The target is a YusW-like protein from Bacillus.

Target sequence: MPKFLPLLFLLLVATSCEGPNETVNPPPPITNEQEGILVGQNPFHYSFFELDVKYHGIDDKLLAQYRFIEDEVFAKYSDHDENVDLDGEEAFQLLKPKLTALSLTKETSANQLMTRLFEQFPIRNDFRLVEVKVRFMDGEEKVFKRFHDEAQELYSKVK

Starting binder sequence: NSKYFVLENKKEEEIIEDLIEILPYIIEKLKSGKVTEKEKRPYEELLDFVDVYKDEGNEELIKLYKEVKELMNQ

Modelled complex:
């Protein structure tokens, strides 16, 4: 019997929910060293948001991260250009108005998101990648990856 | 039509496979000797794109990246 499907069915999927995450891009785990902010209610439609802007230097980046887990908020904000490296309450206070202005929902298009991102965050035009990861409260995930428009025609040839 | 070059929900493995298909085409063009400096601008931006993913350890992508970079620096 090369297949063990019957035994897996006997365990019932409901009793063994520790299987691999089948989502597109699961959020990184929270470590014990991170400080949460007790807020009670999530102010946004998502439990995870991450903006990661990569430039050409290894330390030359912009990172904004928001997590909501069990009534707590975890936040990070790092901007190499401004010598900013915040977490916890300070990061959340900086991010909250920016995330509010993004108004990111499941219905937000890639073009709307990119327009709002460049309005709210100090993203330089010499980026290699602008990446947004989001996980909504119902578990749906989206990933947006923006590259320089000059590469678009070359990339389209694969389609 | 999209205003920006944005990939939505495309897996990294799929992006890497697409890049592996594109780069041989670029190599062939560069070897022809007919690529002008103006035509190299999109190739430079594509290399920045590839550079994001070469550190994922795909050996074929790394080989192709190096070959394009060498040809661009002639």
């Amino acid at each position: 019997m090369p297949k063990f499907l019957p035994l897996l069915f006997l365990l019932l999927v409901a009793t063994s929910c520790e299987g691999p995450n089948e989502t597109v891009n699961p959020p990184p785990p929270i470590t014990n060293e991170q400080e949460g902010i007790l807020v009670g209610q999530n102010p946004f439609h998502y439990s995870f948001f991450e903006l990661d802007v990569k430039y050409h230097g290894i330390d030359d980046k912009l990172l904004a991260q928001y997590r909501f887990i069990e009534d707590e908020v975890f936040a990070k904000y790092s901007d190499h250009d401004e010598n900013v490296d915040l977490d916890g309450e300070e990061a959340f206070q900086l991010l909250k108005p920016k995330l509010t202005a993004l108004s990111l929902t499941k219905e937000t298009s890639a073009n709307q998101l990119m327009t709002r991102l460049f309005e709210q965050f100090p993203i330089r035009n010499d980026f290699r990648l602008v990446e947004v990861k989001v996980r909504f409260m119902d578990g749906e995930e989206k990933v947006f990856k923006r590259f320089h428009d000059e590469a678009q025609e070359l990339y389209s040839k694969v389609k | 039509n999209s205003k920006y070059f944005v990939l939505e929900n495309k897996k990294e493995e799929e992006i890497i496979e697409d890049l592996i298909e594109i780069l041989p085409y670029i190599i062939e063009k560069l070897k022809s000797g007919k690529v002008t400096e103006k035509e190299k601008r999109p190739y430079e931006e594509l290399l920045d794109f590839v550079d994001v993913y070469k550190d994922e350890g795909n050996e074929e992508l790394i080989k192709l990246y190096k070959e394009v970079k060498e040809l661009m620096n002639q």

Nothing here comes from an experiment: all structures and effects on binding are computed predictions.

## Design 1

Binder Glu45 lies against target His148 and the like-charged Glu150, while binder Val52 touches target Arg128 and Leu129. What do Glu45→Phe and Val52→Ile do together?

Prediction: The pair is predicted to improve binding and becomes the current lead. Phe45 keeps both neighbours, and Ile52 also reaches target Phe147. Relief of charge repulsion or extra packing could be responsible.

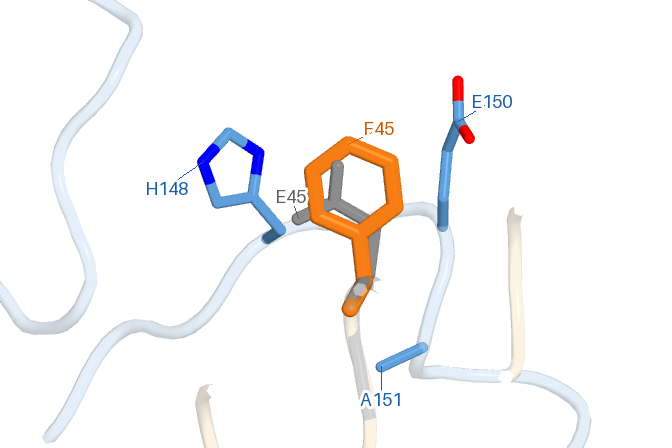
Glu45→Phe, with the old side chain gray, the new one orange, and target His148, Glu150 and Ala151 blue. Throughout, dashed lines are the polar contacts of just the one model drawn; the description keeps to bonds found in a majority of the models.

## Design 2

On the binder's strand, Leu7 pairs backbones with target Lys145 and touches Phe147 and Tyr155. Binder Asp18 hydrogen-bonds to that tyrosine. How do Leu7→Trp and Asp18→Val fare?

Prediction: They are predicted to impair binding severely, leaving no reliable placement for the binder. Tryptophan's bulk or valine's inability to make that hydrogen bond may be the cause.

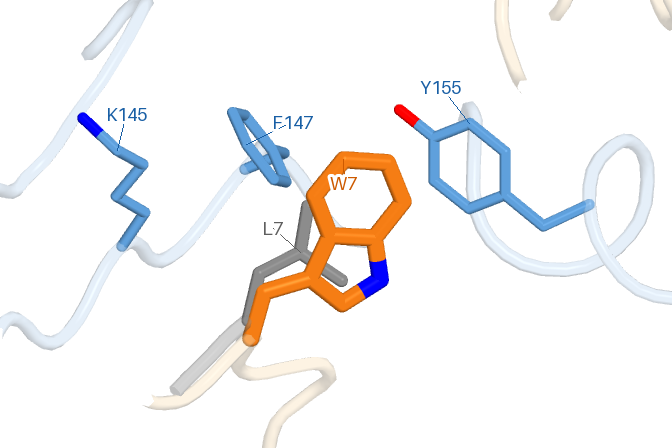
Leu7→Trp beside target Lys145, Phe147 and Tyr155.

## Design 3

The current lead's Phe45 rests on target His148 and Glu150. What follows from Phe45→Lys?

Prediction: Binding is predicted to improve, so Lys45 is carried forward. It touches the same two residues. No salt bridge appears, but a positive charge probably suits the surroundings of acidic Glu150 better than a neutral ring.

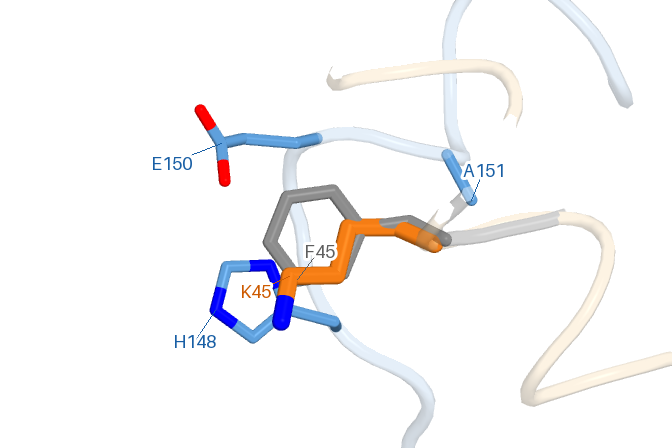
Phe45→Lys near target His148, Glu150 and Ala151.

## Design 4

Binder Leu7 sits against the rings of target Phe147 and Tyr155. What if Leu7→Tyr adds another ring?

Prediction: This replacement is predicted to impair binding greatly. Tyr7 keeps those contacts and hydrogen-bonds to target Gln152, but binder Tyr4 and Phe5 lose hydrogen bonds to target Thr115 and Phe147, respectively. The larger side chain seems to displace the preceding loop.

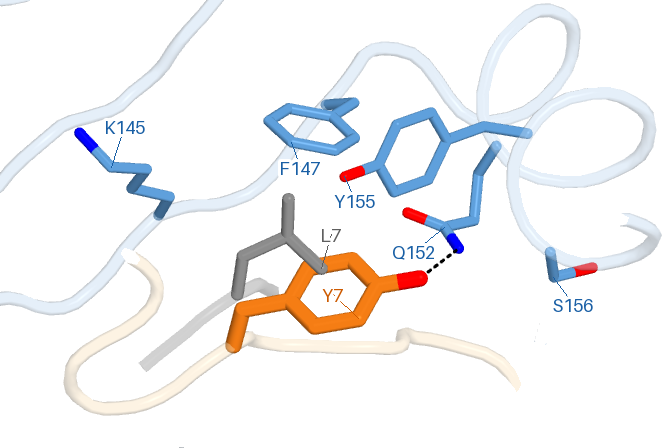
Leu7→Tyr among target Phe147, Gln152 and Tyr155.

## Design 5

In the binder's second helix, Tyr43 touches target Leu154, and Phe49 meets target Phe147 and Tyr155. What comes of Tyr43→Asn with Phe49→Tyr?

Prediction: Binding is predicted to be badly impaired, and the complex cannot be modelled with confidence. Asparagine may give up nonpolar packing, or the new hydroxyl may fit poorly among the rings.

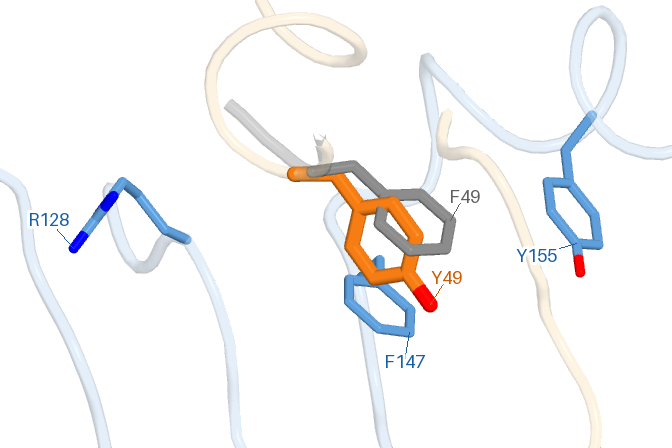
Phe49→Tyr, overlaid on the earlier pose, with target Arg128, Phe147 and Tyr155.

## Design 6

Binder Leu46 contacts target Ala151 and Leu154, near where binder Phe49 meets target Phe147 and Tyr155. How does the interface respond to Leu46→Ile and Phe49→Met?

Prediction: This design is predicted to improve binding and takes over as the current lead. Ile46 adds target Tyr155 to its contacts, Met49 retains both rings, and binder Glu12 gains a salt bridge to target Lys145. The reshaped nonpolar surface may fit better, though neither replacement can be credited alone.

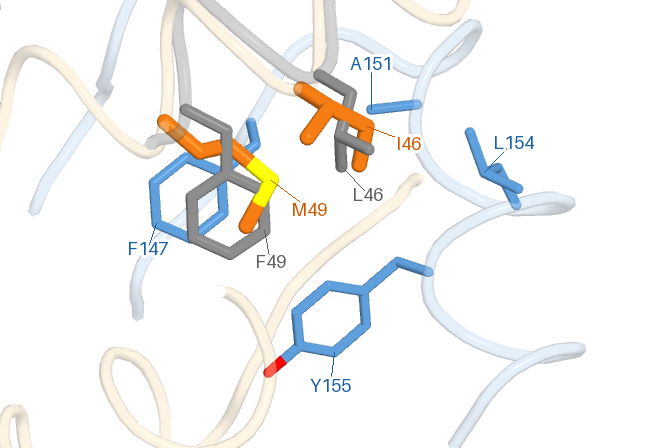
Leu46→Ile and Phe49→Met against target Phe147, Ala151, Leu154 and Tyr155.

## Design 7

Just past the binder's strand, Asn9 hydrogen-bonds to the backbone of target Val143 through both its backbone and its side chain. What does Asn9→Lys do?

Prediction: Lysine is predicted to impair binding sharply, and the binder's position becomes uncertain. The short amide probably secures the strand's end in a way that a long, flexible side chain cannot.

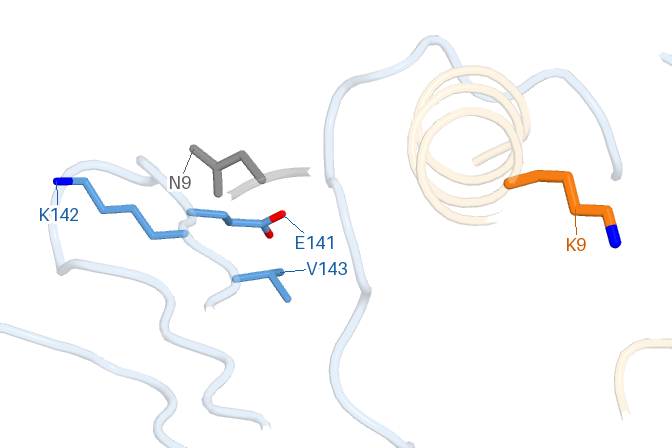
Asn9→Lys, superimposed on the earlier pose, near target Glu141, Lys142 and Val143.

## Design 8

Binder Lys10 hydrogen-bonds to target Tyr155, and binder Asp51 forms a salt bridge with target Arg128. Where do Lys10→Glu and Asp51→Asn take the design?

Prediction: Together they are predicted to impair binding heavily. Glu10 keeps the hydrogen bond and pairs with target Lys159, but Asn51 only grazes Arg128, and binder Tyr4 loses its backbone hydrogen bond to target Asn111. The new salt bridge apparently cannot compensate.

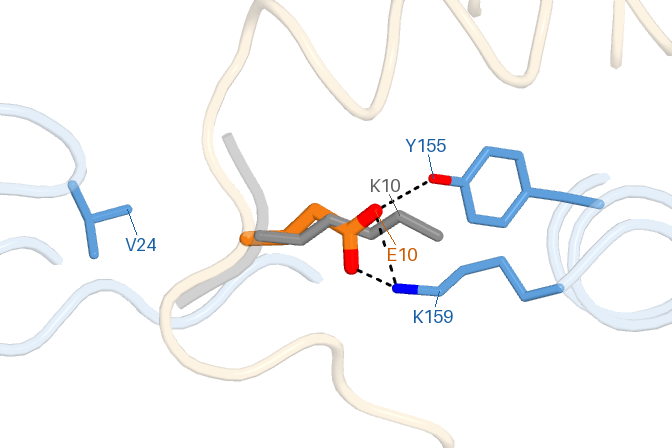
Lys10→Glu with target Tyr155 and Lys159.

## Design 9

Met49 of the current lead spans target Phe147 and Tyr155. How does Met49→Val compare?

Prediction: Valine is predicted to impair binding, so methionine stays. Val49 reaches only Phe147, and binder Phe5 loses its contacts with that residue. Valine is probably too short to cover both rings.

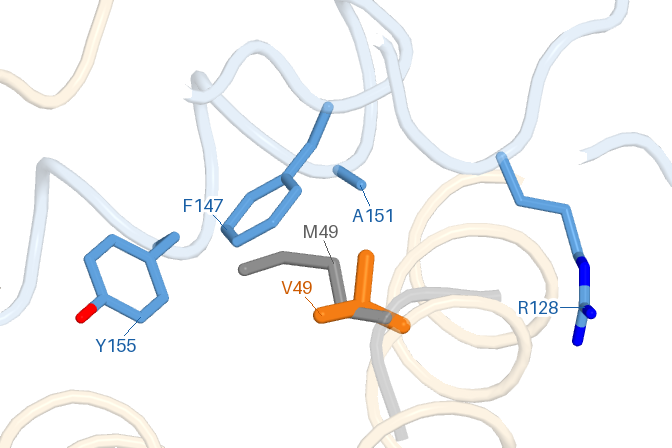
Met49→Val facing target Phe147 and Tyr155.

## Design 10

Binder Phe5 nestles among target Phe147, Ala151, Gln152 and Tyr155, while binder Ile52 now touches target Lys54, Arg128 and Leu129. What happens with Phe5→Arg and Ile52→Arg?

Prediction: Severely impaired binding is predicted, with no dependable bound structure. Arg5 may put charge into a largely nonpolar site, and Arg52 may be repelled by its basic neighbours.

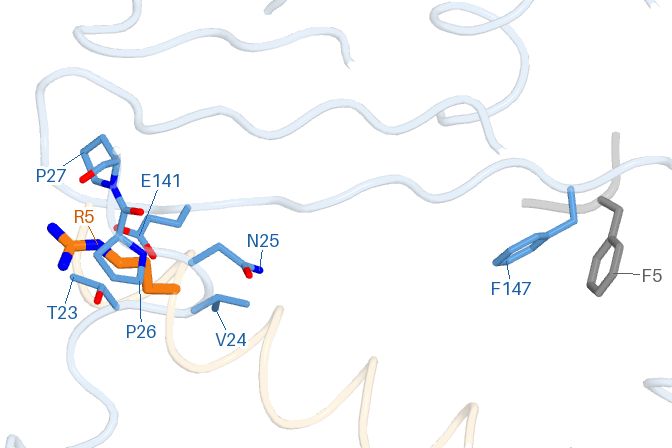
Phe5→Arg, laid over the earlier pose, with target Thr23 to Pro27, Glu141 and Phe147.

## Design 11

Binder Val6 fits against target Ala110, Met114, Phe144 and Arg146, and binder Tyr43 against target Leu154. What is the effect of Val6→Gln with Tyr43→Asp?

Prediction: The combination is predicted to impair binding greatly, and its contacts cannot be trusted. Both replacements bring polar groups to greasy surfaces, where shedding water is likely to be costly.

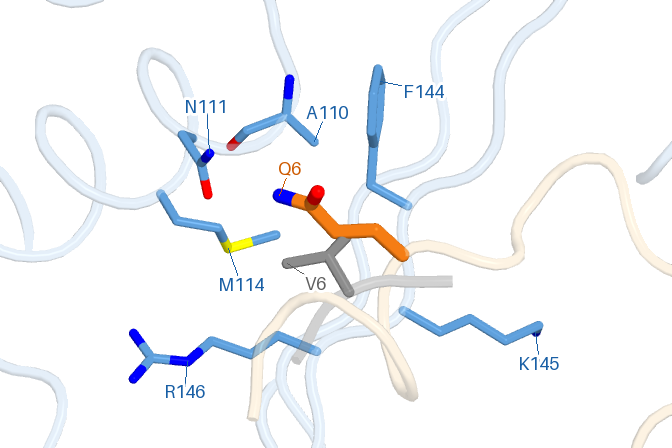
Val6→Gln, overlaid on the earlier pose, among target Ala110, Met114, Phe144 and Arg146.

## Design 12

Binder Leu7 covers target Phe147 and Tyr155, and binder Arg41 makes a salt bridge with target Glu150. What about Leu7→Gln plus Arg41→Glu?

Prediction: These replacements are predicted to impair binding drastically, and no convincing arrangement emerges. Glutamine may be too polar for the rings, while glutamate could turn attraction to Glu150 into repulsion.

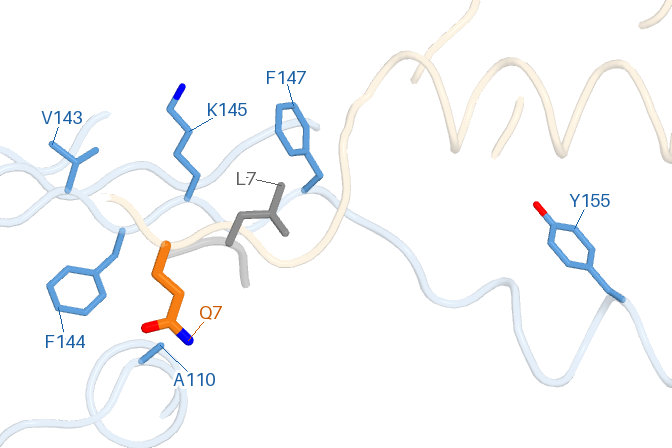
Leu7→Gln near target Lys145, Phe147 and Tyr155.

## Design 13

Binder Asn9 hydrogen-bonds to target Val143, and binder Lys45 lies along target His148, Glu150 and Ala151. How do Asn9→Val and Lys45→Ser play out?

Prediction: Binding is predicted to be strongly impaired, with the binder's placement unresolved. Valine lacks the hydrogen-bonding amide, and serine lacks lysine's reach and charge. Either could matter.

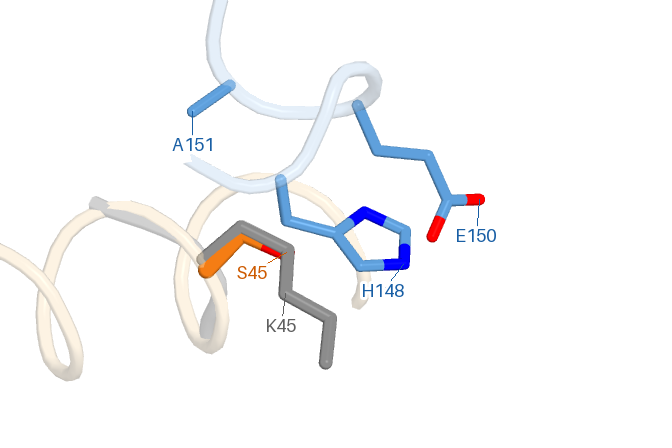
Lys45→Ser, superimposed on the earlier pose, beside target His148, Glu150 and Ala151.

## Design 14

Glu8, on the binder's strand, leans on target Phe144. What difference does Glu8→Asp make?

Prediction: Though chemically modest, it is predicted to impair binding severely. Asp8 keeps that contact, hydrogen-bonds to the backbone of target Lys145 and forms a salt bridge with Arg146. However, binder Tyr4 loses target Asn111 and Thr115, suggesting that the local gains pull the loop out of position.

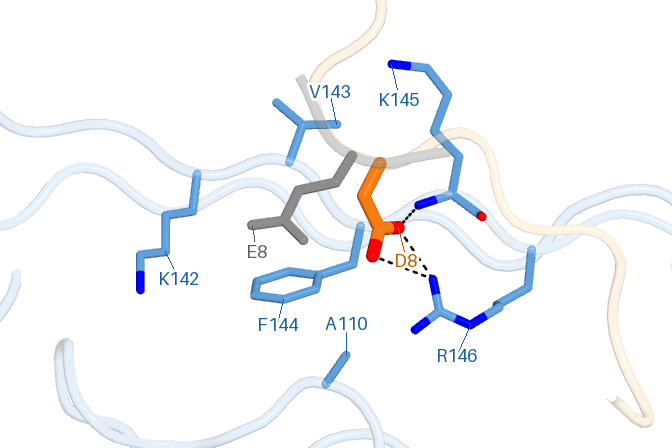
Glu8→Asp alongside target Phe144, Lys145 and Arg146.

## Design 15

Binder Leu7 and Tyr53 both touch target Phe147, with Leu7 also reaching target Tyr155. What results from Leu7→Val and Tyr53→Ile?

Prediction: The pair is predicted to impair binding greatly. Val7 keeps its backbone pairing and Phe147 contact but misses Tyr155, and Ile53 finds no lasting partner on the target. Both side chains may be too short.

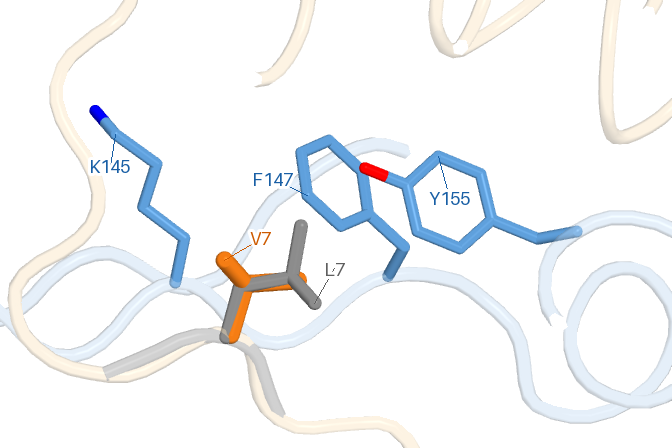
Leu7→Val with target Lys145, Phe147 and Tyr155.

## Design 16

Binder Phe5 tucks against target Phe147 and Tyr155, its backbone hydrogen-bonding to Phe147 and Asp149. Binder Ile52 meets target Lys54, Arg128 and Leu129. What do Phe5→Tyr and Ile52→Phe bring?

Prediction: They are predicted to impair binding sharply. Phe52 adds contact with Phe147, but Tyr5 loses both hydrogen bonds and lies against target Gln152, Glu153 and Ser156. The hydroxyl may not fit the original site, although Phe52 could contribute to the shift.

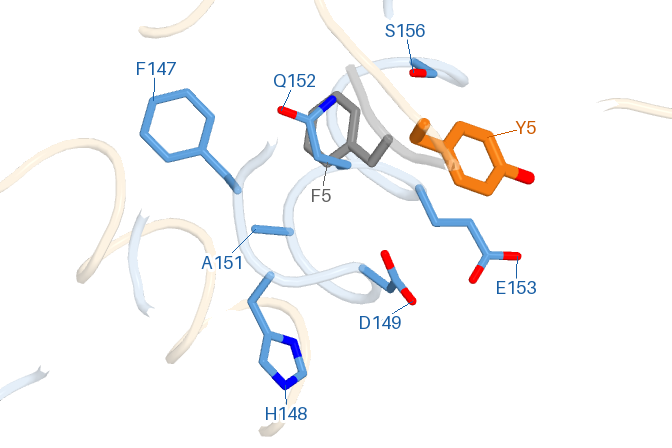
Phe5→Tyr near target Phe147, Gln152, Glu153 and Ser156.

## Design 17

Binder Val6 faces target Ala110, Met114, Phe144 and Arg146, while binder Leu7 faces target Phe147 and Tyr155. How does the strand take Val6→Asp with Leu7→Val?

Prediction: Binding is predicted to be heavily impaired. Asp6 retains only Arg146, now through a salt bridge, Val7 loses Tyr155, and binder Tyr4 leaves target Asn111 and Met114. A charge pair seems a poor substitute for this nonpolar packing.

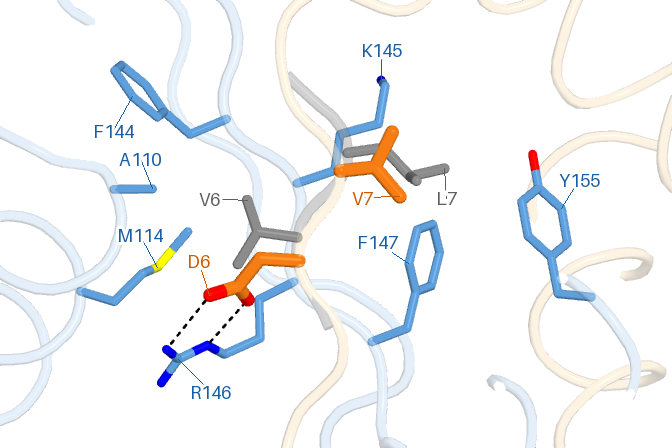
Val6→Asp and Leu7→Val with target Met114, Phe144, Arg146, Phe147 and Tyr155.

## Design 18

In the binder's first helix, Asp18 hydrogen-bonds to target Tyr155 and now forms a salt bridge with target Lys159. What does Asp18→Val do alone?

Prediction: It is predicted to impair binding severely. Val18 touches target Tyr155 and Val158 but makes neither polar interaction, and binder Lys10 also loses its hydrogen bond to Tyr155. This polar network appears to matter more than added nonpolar surface.

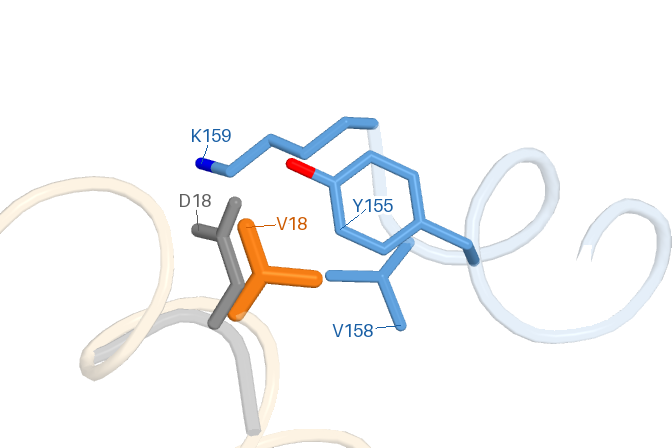
Asp18→Val beside target Tyr155, Val158 and Lys159.

## What the target wants

Design 6 is the best overall, with far better predicted binding than the start. Its net replacements are Glu45→Lys, Leu46→Ile, Phe49→Met and Val52→Ile, all in the second helix.

Final binder sequence: NSKYFVLENKKEEEIIEDLIEILPYIIEKLKSGKVTEKEKRPYEKILDMVDIYKDEGNEELIKLYKEVKELMNQ

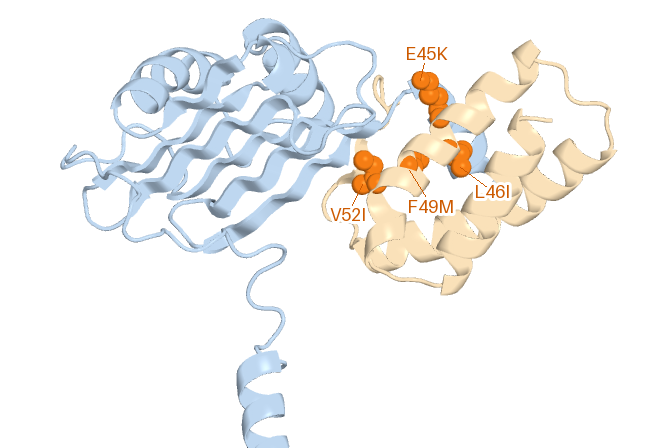
The final complex, with the target pale blue, the binder pale orange and side chains that differ from the start as orange spheres.

The predictions favor preserving the binder segment that runs along target Val143 to Phe147: aromatic Tyr4 and Phe5, compact nonpolar Val6, leucine at 7, glutamate at 8 and Asn9's amide. Around target Tyr155, they favor the polar bonds of binder Asp18 alongside nonpolar side chains with enough reach, such as binder Ile46 and Met49. Near target Glu150, positive charge is preferred at binder position 45. Binder Arg41 and Asp51 supply salt bridges, and Tyr43, Ile52 and Tyr53 supply packing, although none of these is tested alone.

The predictions argue against putting polar groups on the nonpolar patches, shortening side chains that span target Phe147 and Tyr155, and gaining a local hydrogen bond or salt bridge at the expense of the binder's Tyr4–Phe5 loop.